Minibinder design against a Chloroflexota PilZ domain-containing protein

A tryptophan on a β-strand is the landmark of this site on a PilZ domain-containing protein from Chloroflexota. Neighbouring strands and loops surround it with a mixture of greasy, polar and charged side chains. The starting binder has 92 residues and meets this surface mainly with helices 1 and 4. All structures and outcomes here are computed, and none has been tested in the laboratory.

Target sequence: MIQSERREMPRRDIVYQISYECFNARGEKVDVGTARTVNISGRGALIEMSRGVDLDASLILWIQGPFHMVLVKGAVVHSRLANDGSFHVGVRLMDIIEGTWEIWERIAQTRLEEERP

Starting binder: DKKKKKKKLKFKFFKKLQEIVFNYFEKLRENGDEEEVIKEFKKSLKELIDEIKKALPDVDPDFFDELEKGLENEDPVRFAAKLWFIINKLFQ

Predicted starting complex, target first:
């Protein structure tokens, strides 16, 4: 198992702000807005948006917390309407435009890593 | 001490940049006048660069002149991202 058992401590909430530009398959900007992370892991993200997005779309994502940011390009791999009326959008990381892979991993680990006794 | 003050300024400027970018995207979402919102965004980024310049009097002014050319010539969102990493380097 790649996940080891973790002894849970209360997490400090680190708020990551997401802003996006959405481009259709022809490369035209068709939407802009803000969003919330659901999670960031591996080479993908699940984000919560107030509008739907086409499966052939791409996103430019500004992902920023108090200590780290990245600007990335992602491909939409799924989009579903959630029960609360928001859209849960799965995004595969295609390119890190500004930032580094190490920063991406640190952002992902911040949401998953709590001190283990 | 000088290192602690420099780190404090770094995070102050990170927070200001975050606010500028977030407000830009919110205004684009709420308002259809993209040209005016982009103009306001660029103005806010320029003002932030001026604040950084004032905080770093020992940095060659030509550095900031070249930086400001990027604001005029590049995609503004990508420029703002570069500015984040420039702040990180200048205040390390």
């Amino acid at each position: 198992m790649i996940q080891s058992e973790r002894r849970e401590m209360p997490r400090r909430d680190i708020v990551y702000q997401i802003s996006y530009e959405c481009f259709n398959a022809r490369g035209e900007k068709v939407d802009v807005g803000t969003a919330r992370t659901v999670n960031i892991s591996g080479r993908g993200a699940l984000i919560e948006m107030s509008r739907g997005v086409d499966l052939d779309a791409s996103l430019i994502l500004w992902i920023q917390g108090p200590f780290h940011m990245v600007l990335v390009k992602g491909a939409v791999v799924h989009s579903r309407l959630a029960n609360d009326g928001s859209f849960h959008v799965g995004v595969r990381l295609m390119d890190i435009i500004e930032g580094t892979w190490e920063i991406w991993e640190r952002i992902a680990q911040t949401r998953l890593e709590e001190e283990r006794p | 001490d000088k290192k602690k003050k420099k780190k404090k300024l770094k995070f102050k400027f990170f927070k200001k940049l975050q606010e500028i970018v977030f407000n830009y995207f919110e205004k684009l979402r709420e308002n259809g006048d993209e040209e005016e919102v982009i103009k306001e965004f660029k103005k806010s980024l320029k003002e932030l660069i001026d604040e950084i310049k004032k905080a770093l009097p020992d940095v060659d002014p030509d550095f900031f002149d070249e930086l400001e050319k990027g604001l005029e010539n590049e995609d503004p969102v990508r420029f703002a991202a570069k500015l984040w990493f420039i702040i990180n380097k200048l205040f390390q």

Each candidate adds mutations to the template, the best design up to that point, and is compared with it. Mutations always refer to the binder.

Candidate 1 is R29S+F85T. Binder Arg29 hydrogen-bonds to the target's Tyr20 and Ser50 and lies against its like-charged Arg51, while binder Phe85 covers target Met69, Glu98, Gly99 and Ile103. Predicted affinity goes down, and the template stands. Ser29 only grazes the target. Thr85 hydrogen-bonds to target Glu98, but binder Arg78 loses its salt bridge to that residue. The new bond probably cannot repay the lost aromatic cover and polar contacts.

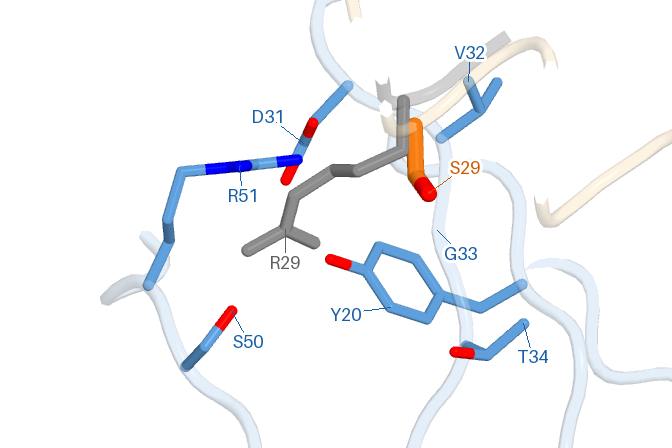
R29S beside target Tyr20, Ser50 and Arg51, with the old side chain gray, the new one orange and target residues blue. In every panel, a dashed line is a polar contact in that particular model; the discussion ignores those that don't recur across predictions.

Candidate 2 is F14Y+F22R. On helix 1, Phe14 brushes the target's Gln64 and Pro66, and Phe22 rests on its Gln17 and Thr34. After these mutations, the modelled affinity is about the same, so the template is kept. Tyr14 is as peripheral as its predecessor, and Arg22 barely reaches target Gln17. The ring at binder position 22 appears to contribute little.

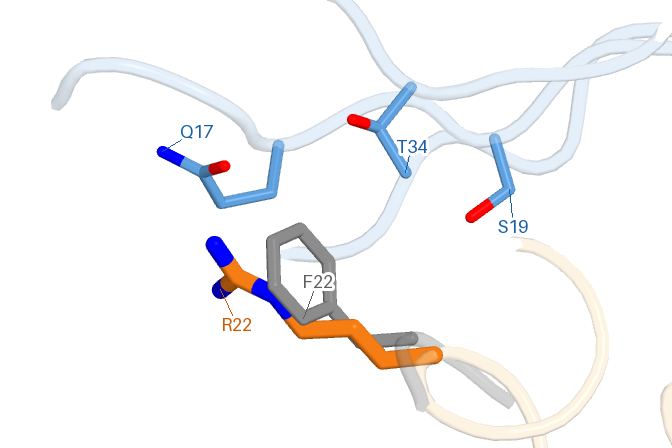
F22R with target Gln17, Ser19 and Thr34.

Candidate 3 is L28F+R78K+A80V. Binder Leu28 touches target Val32, and Ala80 sits against target Trp62. Binder Arg78 lies along the target's Leu71 and Ile97 and forms a salt bridge with its Glu98. The mutations greatly loosen the predicted grip and are dropped. No reliable placement of the binder emerges, so there are no new contacts to read. Valine may crowd the tryptophan, or lysine may fit less well than arginine, but the effects cannot be separated.

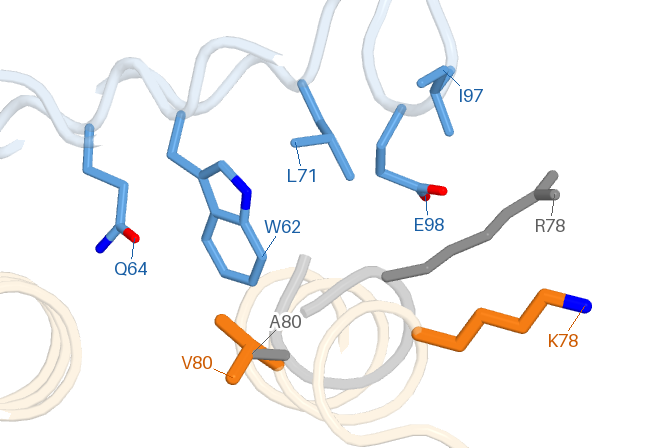
R78K and A80V with target Trp62, Leu71, Ile97 and Glu98.

Candidate 4 is A81W+W84T. On helix 4, Ala81 nestles among the target's Trp62, Met69, Leu71 and Glu98, and Trp84 lies on its Gln64, His68 and Met69. The binder is now predicted to bind far less readily, and the template stays. The complex has no dependable arrangement. Tryptophan is probably too large for a space that suits a methyl group, while threonine gives up a broad ring surface.

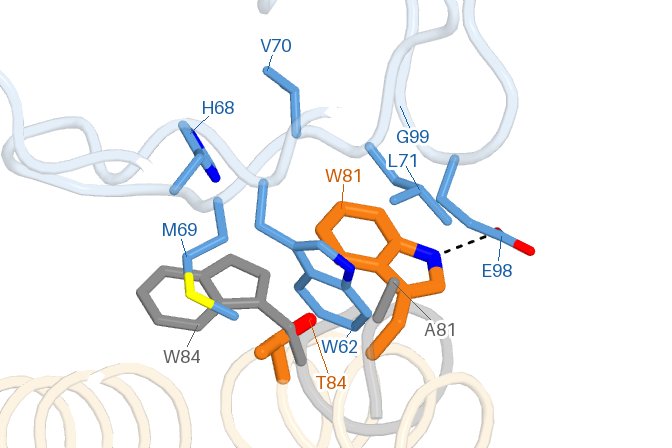
A81W and W84T with target Trp62, His68, Met69, Leu71 and Glu98.

Candidate 5 is F14I+R29N. Binder Phe14 skims target Gln64 and Pro66, while Arg29 bonds to target Tyr20 and Ser50. Computed affinity falls, and neither mutation is kept. Ile14 makes no lasting contact, and binder Phe11 leaves target Phe67. Asn29 touches target Gly33 and hydrogen-bonds to Arg51 in place of the former partners. Removing the like-charge pairing is apparently not enough to offset these losses.

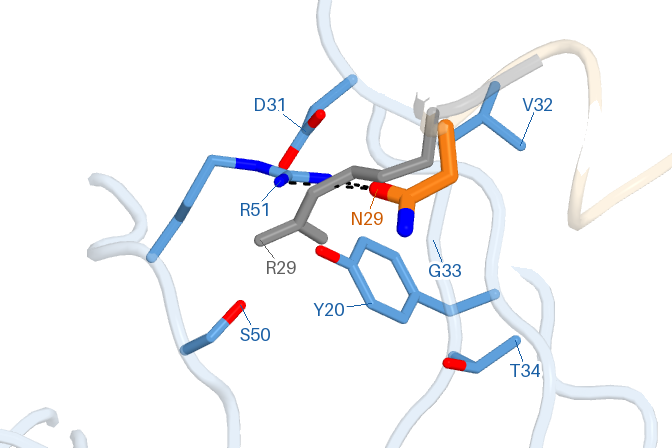
R29N with target Tyr20, Gly33, Ser50 and Arg51.

Candidate 6 is Q18N+R29S+W84F. Binder Gln18 leans on target Gln64, Arg29 reaches target Tyr20, Ser50 and Arg51, and Trp84 covers target Gln64, His68 and Met69. Afterwards the expected affinity is about the same, leaving the template unchanged. Asn18 and Phe84 keep their predecessors' partners, and Ser29 touches target Val32. Since R29S is tolerated here, suspicion for candidate 1 shifts toward F85T, although another mutation could be masking a cost.

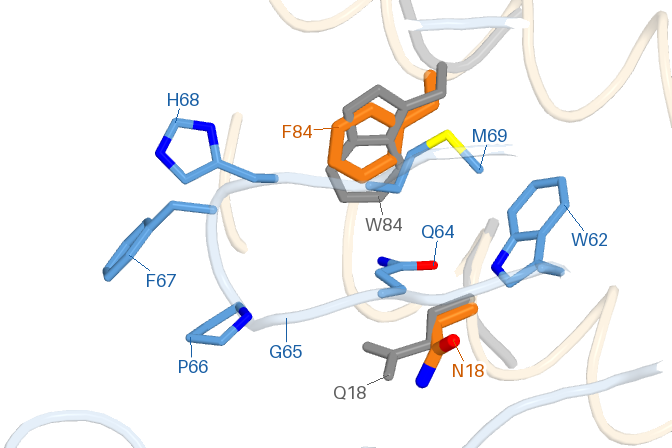
W84F and Q18N with target Gln64, His68 and Met69.

Candidate 7 is F14V+R78M. Binder Phe14 is at the fringe near target Gln64 and Pro66, and Arg78 spans target Leu71, Ile97 and Glu98. With this alteration the modelled grip is much looser, and the template is retained. Val14 just brushes target Gln64, and Met78 keeps only target Ile97. Methionine offers a long nonpolar chain but no charge, so the lost salt bridge to target Glu98 is the likeliest cause, though F14V may contribute.

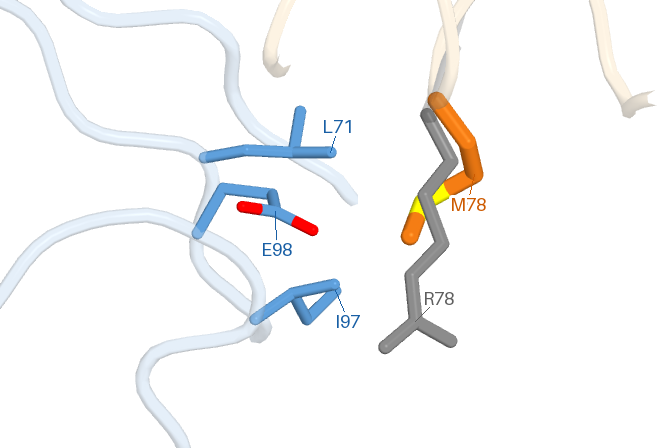
R78M with target Leu71, Ile97 and Glu98.

Candidate 8 is F11L+W84F. Binder Phe11 rests on target Phe67, and Trp84 on target Gln64, His68 and Met69. The binder is now predicted to bind more readily, and this design becomes the template. Both smaller residues keep the same partners. Binder Glu26 gains contact and a hydrogen bond with target Thr34, Asp75 no longer sits near the like-charged target Glu21, and Arg78 leaves target Leu71. Less bulk beside the target's loop may let the helices settle better, but neither mutation can take sole credit.

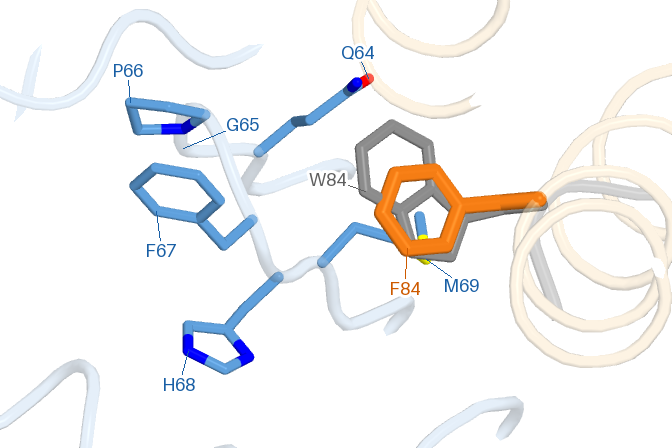
W84F with target Gln64, Phe67, His68 and Met69.

Candidate 9 is R78M+A81E. Binder Arg78 touches target Ile97 and pairs with Glu98, while Ala81 sits among target Trp62, Met69, Leu71 and Glu98. Predicted affinity drops steeply, so both mutations are discarded. The binder's position becomes uncertain. Glutamate would put a negative charge into a tight, largely nonpolar space beside target Glu98, just as that residue loses its positive partner.

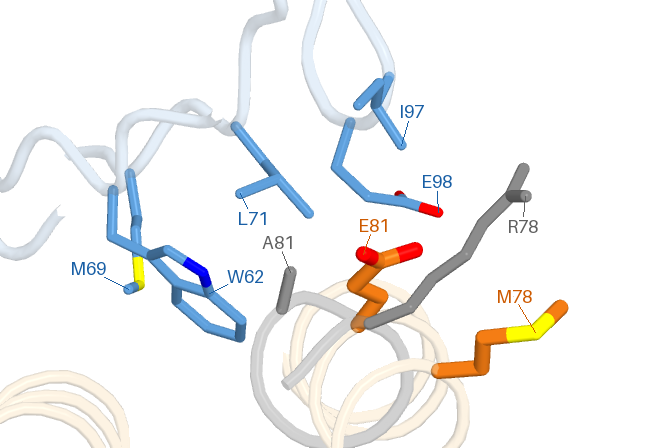
A81E and R78M with target Trp62, Met69, Leu71, Ile97 and Glu98.

Candidate 10 is K8N+F22M+F25A. Binder Lys8 has no regular target contact, Phe22 rests on target Gln17 and Thr34, and Phe25 lies over target Ser19, Tyr20 and Glu21. After the change, computed affinity is higher, and all three mutations enter the template. Asn8 remains off the interface. Met22 keeps the old partners and adds target Ile18 and Ser19, while Ala25 sits against target Gly33. A flexible chain and a small neighbour may fit these strands more closely than two rigid rings, though their separate effects are unknown.

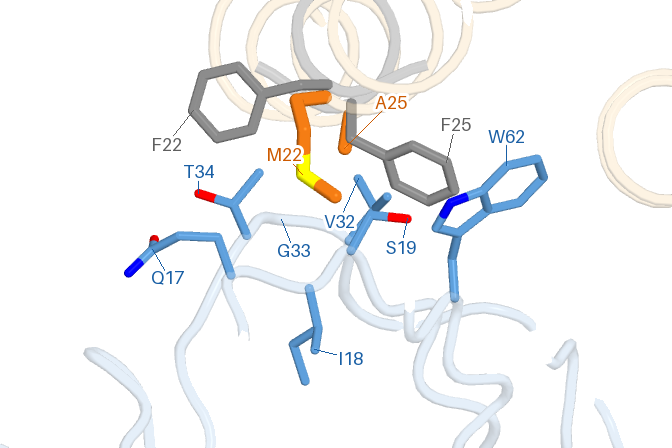
F25A and F22M with target Gln17, Ile18, Ser19, Gly33 and Thr34.

Candidate 11 is R29K+F85A. In this template, Arg29 touches the target's Val32 and Arg51 and bonds to its Ser50, while Phe85 covers its Met69, Glu98, Gly99 and Ile103. The predicted grip loosens, and the template holds. Lys29 of the binder hydrogen-bonds to target Tyr20 and forms a salt bridge with Asp31, and binder Lys7 gains one with target Glu115. Ala85, however, loses touch with the target, and binder Arg78 and Lys82 no longer press against target Glu98. As in candidate 1, new polar bonds seem a poor exchange for the ring at position 85.

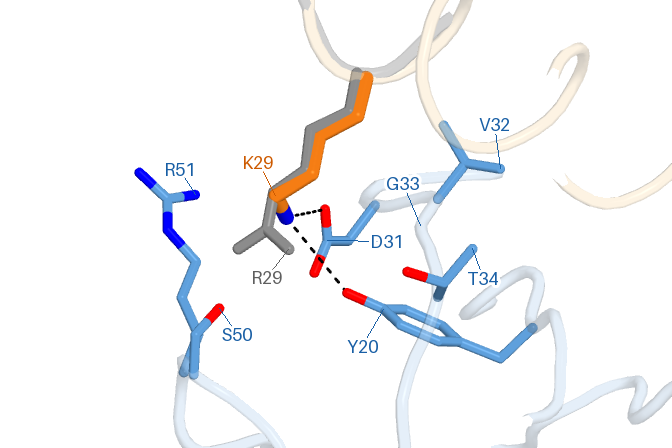
R29K with target Tyr20, Asp31, Val32, Ser50 and Arg51.

Candidate 12 is F14N+I38T. Binder Phe14 now touches target Phe67 and hydrogen-bonds through its backbone to target Gln64, while Ile38 has no steady partner on the target. The binder is expected to bind about as before, and the mutations are not carried forward. Asn14 keeps the backbone bond and adds one to the backbone of target Pro66, while Thr38 stays clear of the interface. A polar contact can apparently stand in for the ring at this edge.

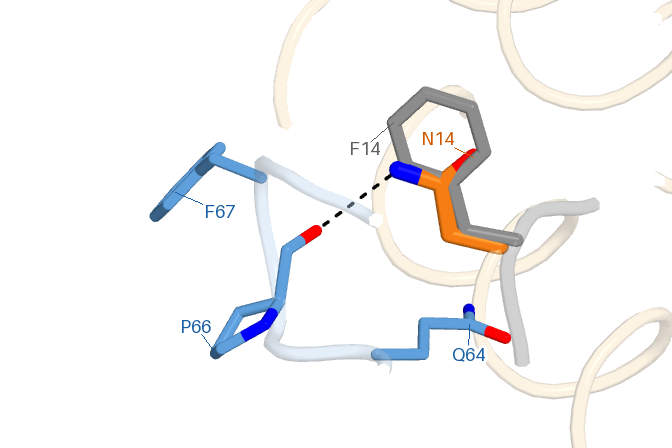
F14N with target Gln64, Pro66 and Phe67.

Candidate 13 is E26P+A80V+F84L. Binder Glu26 lies against target Thr34, Ala80 against target Trp62, and Phe84 against target Gln64, Phe67, His68 and Met69. Modelled affinity goes down sharply, and the template is unchanged. No trustworthy binding position is found. Proline may distort helix 1, leucine lacks a flat aromatic face, and valine may again crowd the target's tryptophan. Any of these could be responsible.

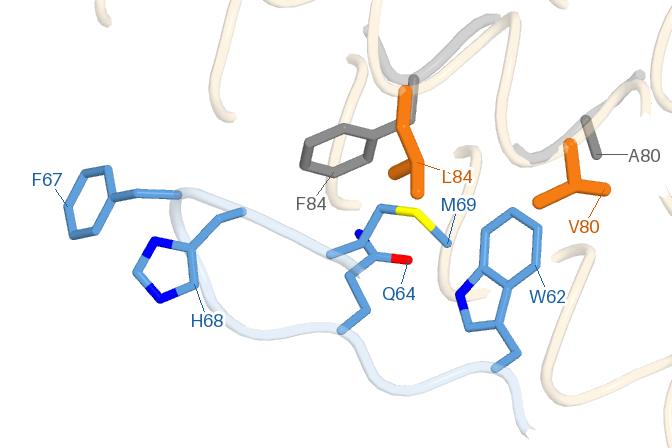
F84L and A80V, laid onto the template's pose, with target Trp62, Gln64, Phe67, His68 and Met69.

Candidate 14 is E26N+F84P. Binder Glu26 touches target Thr34, and Phe84 covers target Gln64, Phe67, His68 and Met69. Following these mutations, predicted affinity is much lower, and both are set aside. Asn26 loses contact, and Pro84 touches target Trp62 instead of the former patch. Binder Met22 leaves target Ile18 and Ser19, and Val77 leaves Trp62. Proline removes the ring and probably strains helix 4, which could explain such widespread change.

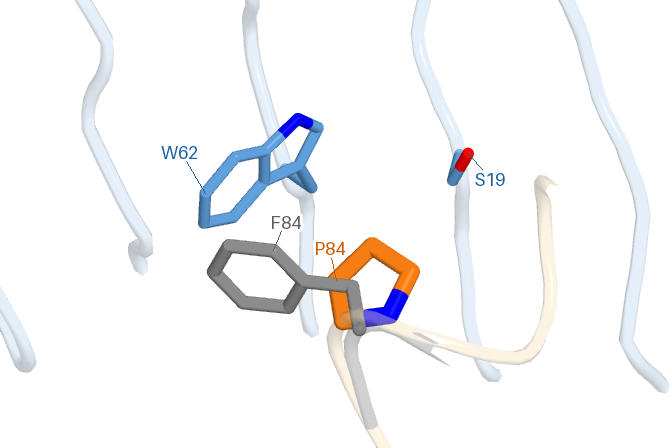
F84P with target Ser19 and Trp62, the old binder laid onto the new pose.

Candidate 15 is Y24K+R29W+K82Y. Binder Tyr24 makes no consistent target contact, Arg29 meets target Val32, Ser50 and Arg51, and Lys82 lies against target Glu98. The computed grip is greatly loosened, so the template remains. The binder cannot be placed with confidence, and no contacts explain the result. Excess bulk at position 29 and the loss of positive charge near target Glu98 are both possibilities.

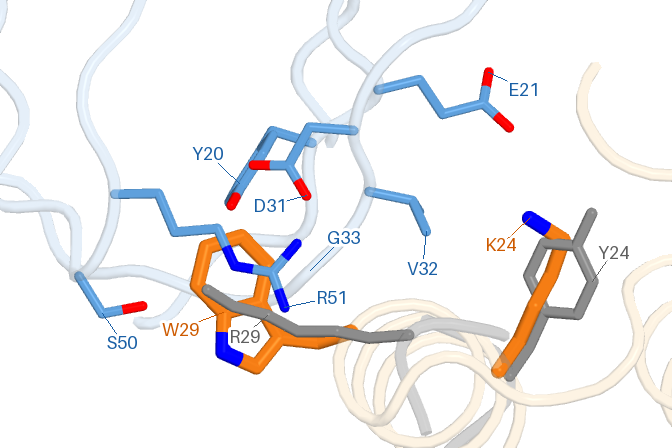
R29W and Y24K, laid onto the template's pose, with target Tyr20, Val32, Ser50 and Arg51.

Candidate 16 is F14M+Q18M+E26Q. Binder Phe14 touches target Phe67 and bonds through its backbone to target Gln64, Gln18 leans on that same glutamine, and Glu26 on target Thr34. The binder is now predicted to bind much less readily, and the mutations are dropped. Met18 keeps its partner, but Met14 and Gln26 barely reach target Phe67 and Thr34, respectively. Binder Leu17, Met22 and Ala25 lose target Trp62, Thr34 and Gly33 in turn. Helix 1 seems to shift, and a new salt bridge from binder Arg29 to target Asp31 does not compensate.

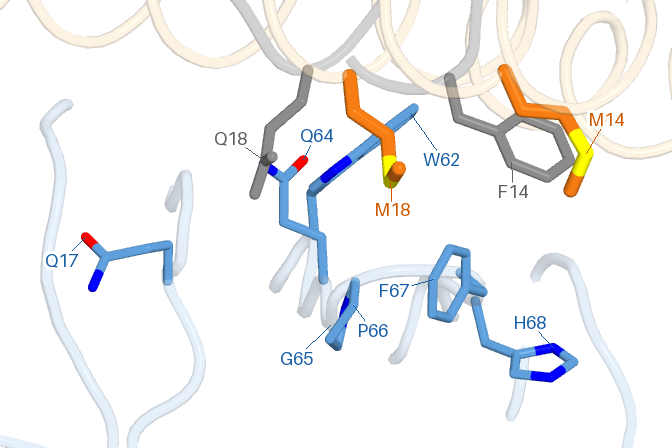
Q18M and F14M with target Trp62, Gln64, Pro66 and Phe67.

Candidate 17 is Q18H+A25M+F84N. Binder Gln18 touches target Gln64, Ala25 touches target Gly33, and Phe84 covers target Gln64, Phe67, His68 and Met69. Expected affinity goes down, and the template is kept. His18 adds target Gln17, and Met25 spreads over target Ser19, Tyr20 and Glu21, but Asn84 retains only target Met69. Binder Phe14 loses its backbone bond, and Met22 leaves target Ile18 and Ser19. The missing ring is a likely cost, and renewed bulk at position 25 may displace Met22.

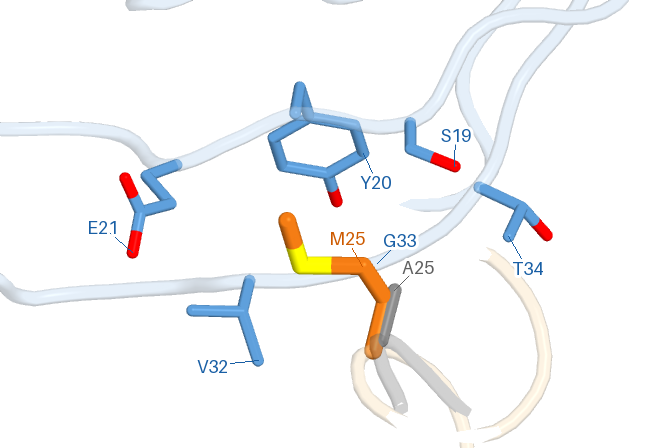
A25M with target Ser19, Tyr20, Glu21 and Gly33.

The best design is candidate 10, which carries K8N+F11L+F22M+F25A+W84F. It is predicted to bind better than the starting design, and its interface is modelled with confidence.

Final binder: DKKKKKKNLKLKFFKKLQEIVMNYAEKLRENGDEEEVIKEFKKSLKELIDEIKKALPDVDPDFFDELEKGLENEDPVRFAAKLFFIINKLFQ

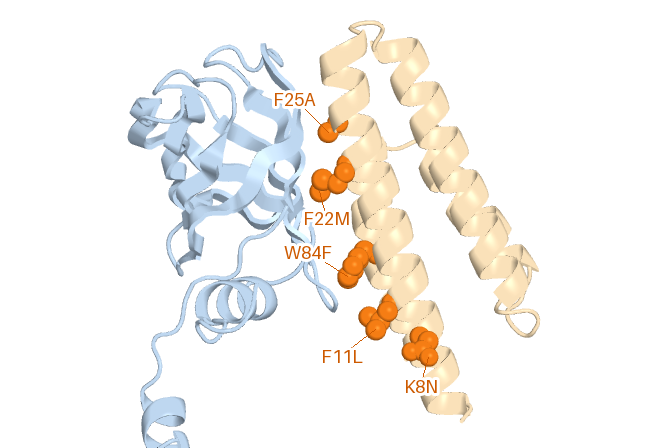
The whole final complex, with the target pale blue, the binder pale orange and the side chains that differ from the start as orange spheres.

The predictions favor a binder whose helix 4 fits closely around the target's Trp62, Met69, Leu71 and Glu98. That means small residues at binder positions 80 and 81, arginine at 78 to pair with target Glu98, and aromatic rings at 84 and 85. Phenylalanine serves at both, covering target Gln64, Phe67, His68 and Met69 from position 84 and reaching target Gly99 and Ile103 from position 85.

On helix 1, the favored combination is leucine at 11 against target Phe67, methionine at 22 across target Gln17 to Ser19, and alanine at 25 over target Gly33, with Glu26 kept beside target Thr34. Binder position 14 accepts tyrosine or asparagine, although candidates with aliphatic residues there fare worse, and position 29 can tolerate serine.

The predictions discourage added bulk at 80 or 81, negative charge beside target Glu98, replacement of Arg78, loss of either helix 4 ring, and proline within the contacting helices. Every candidate combines mutations, so these preferences rest on recurring patterns and modelled contacts, with no single mutation tested alone.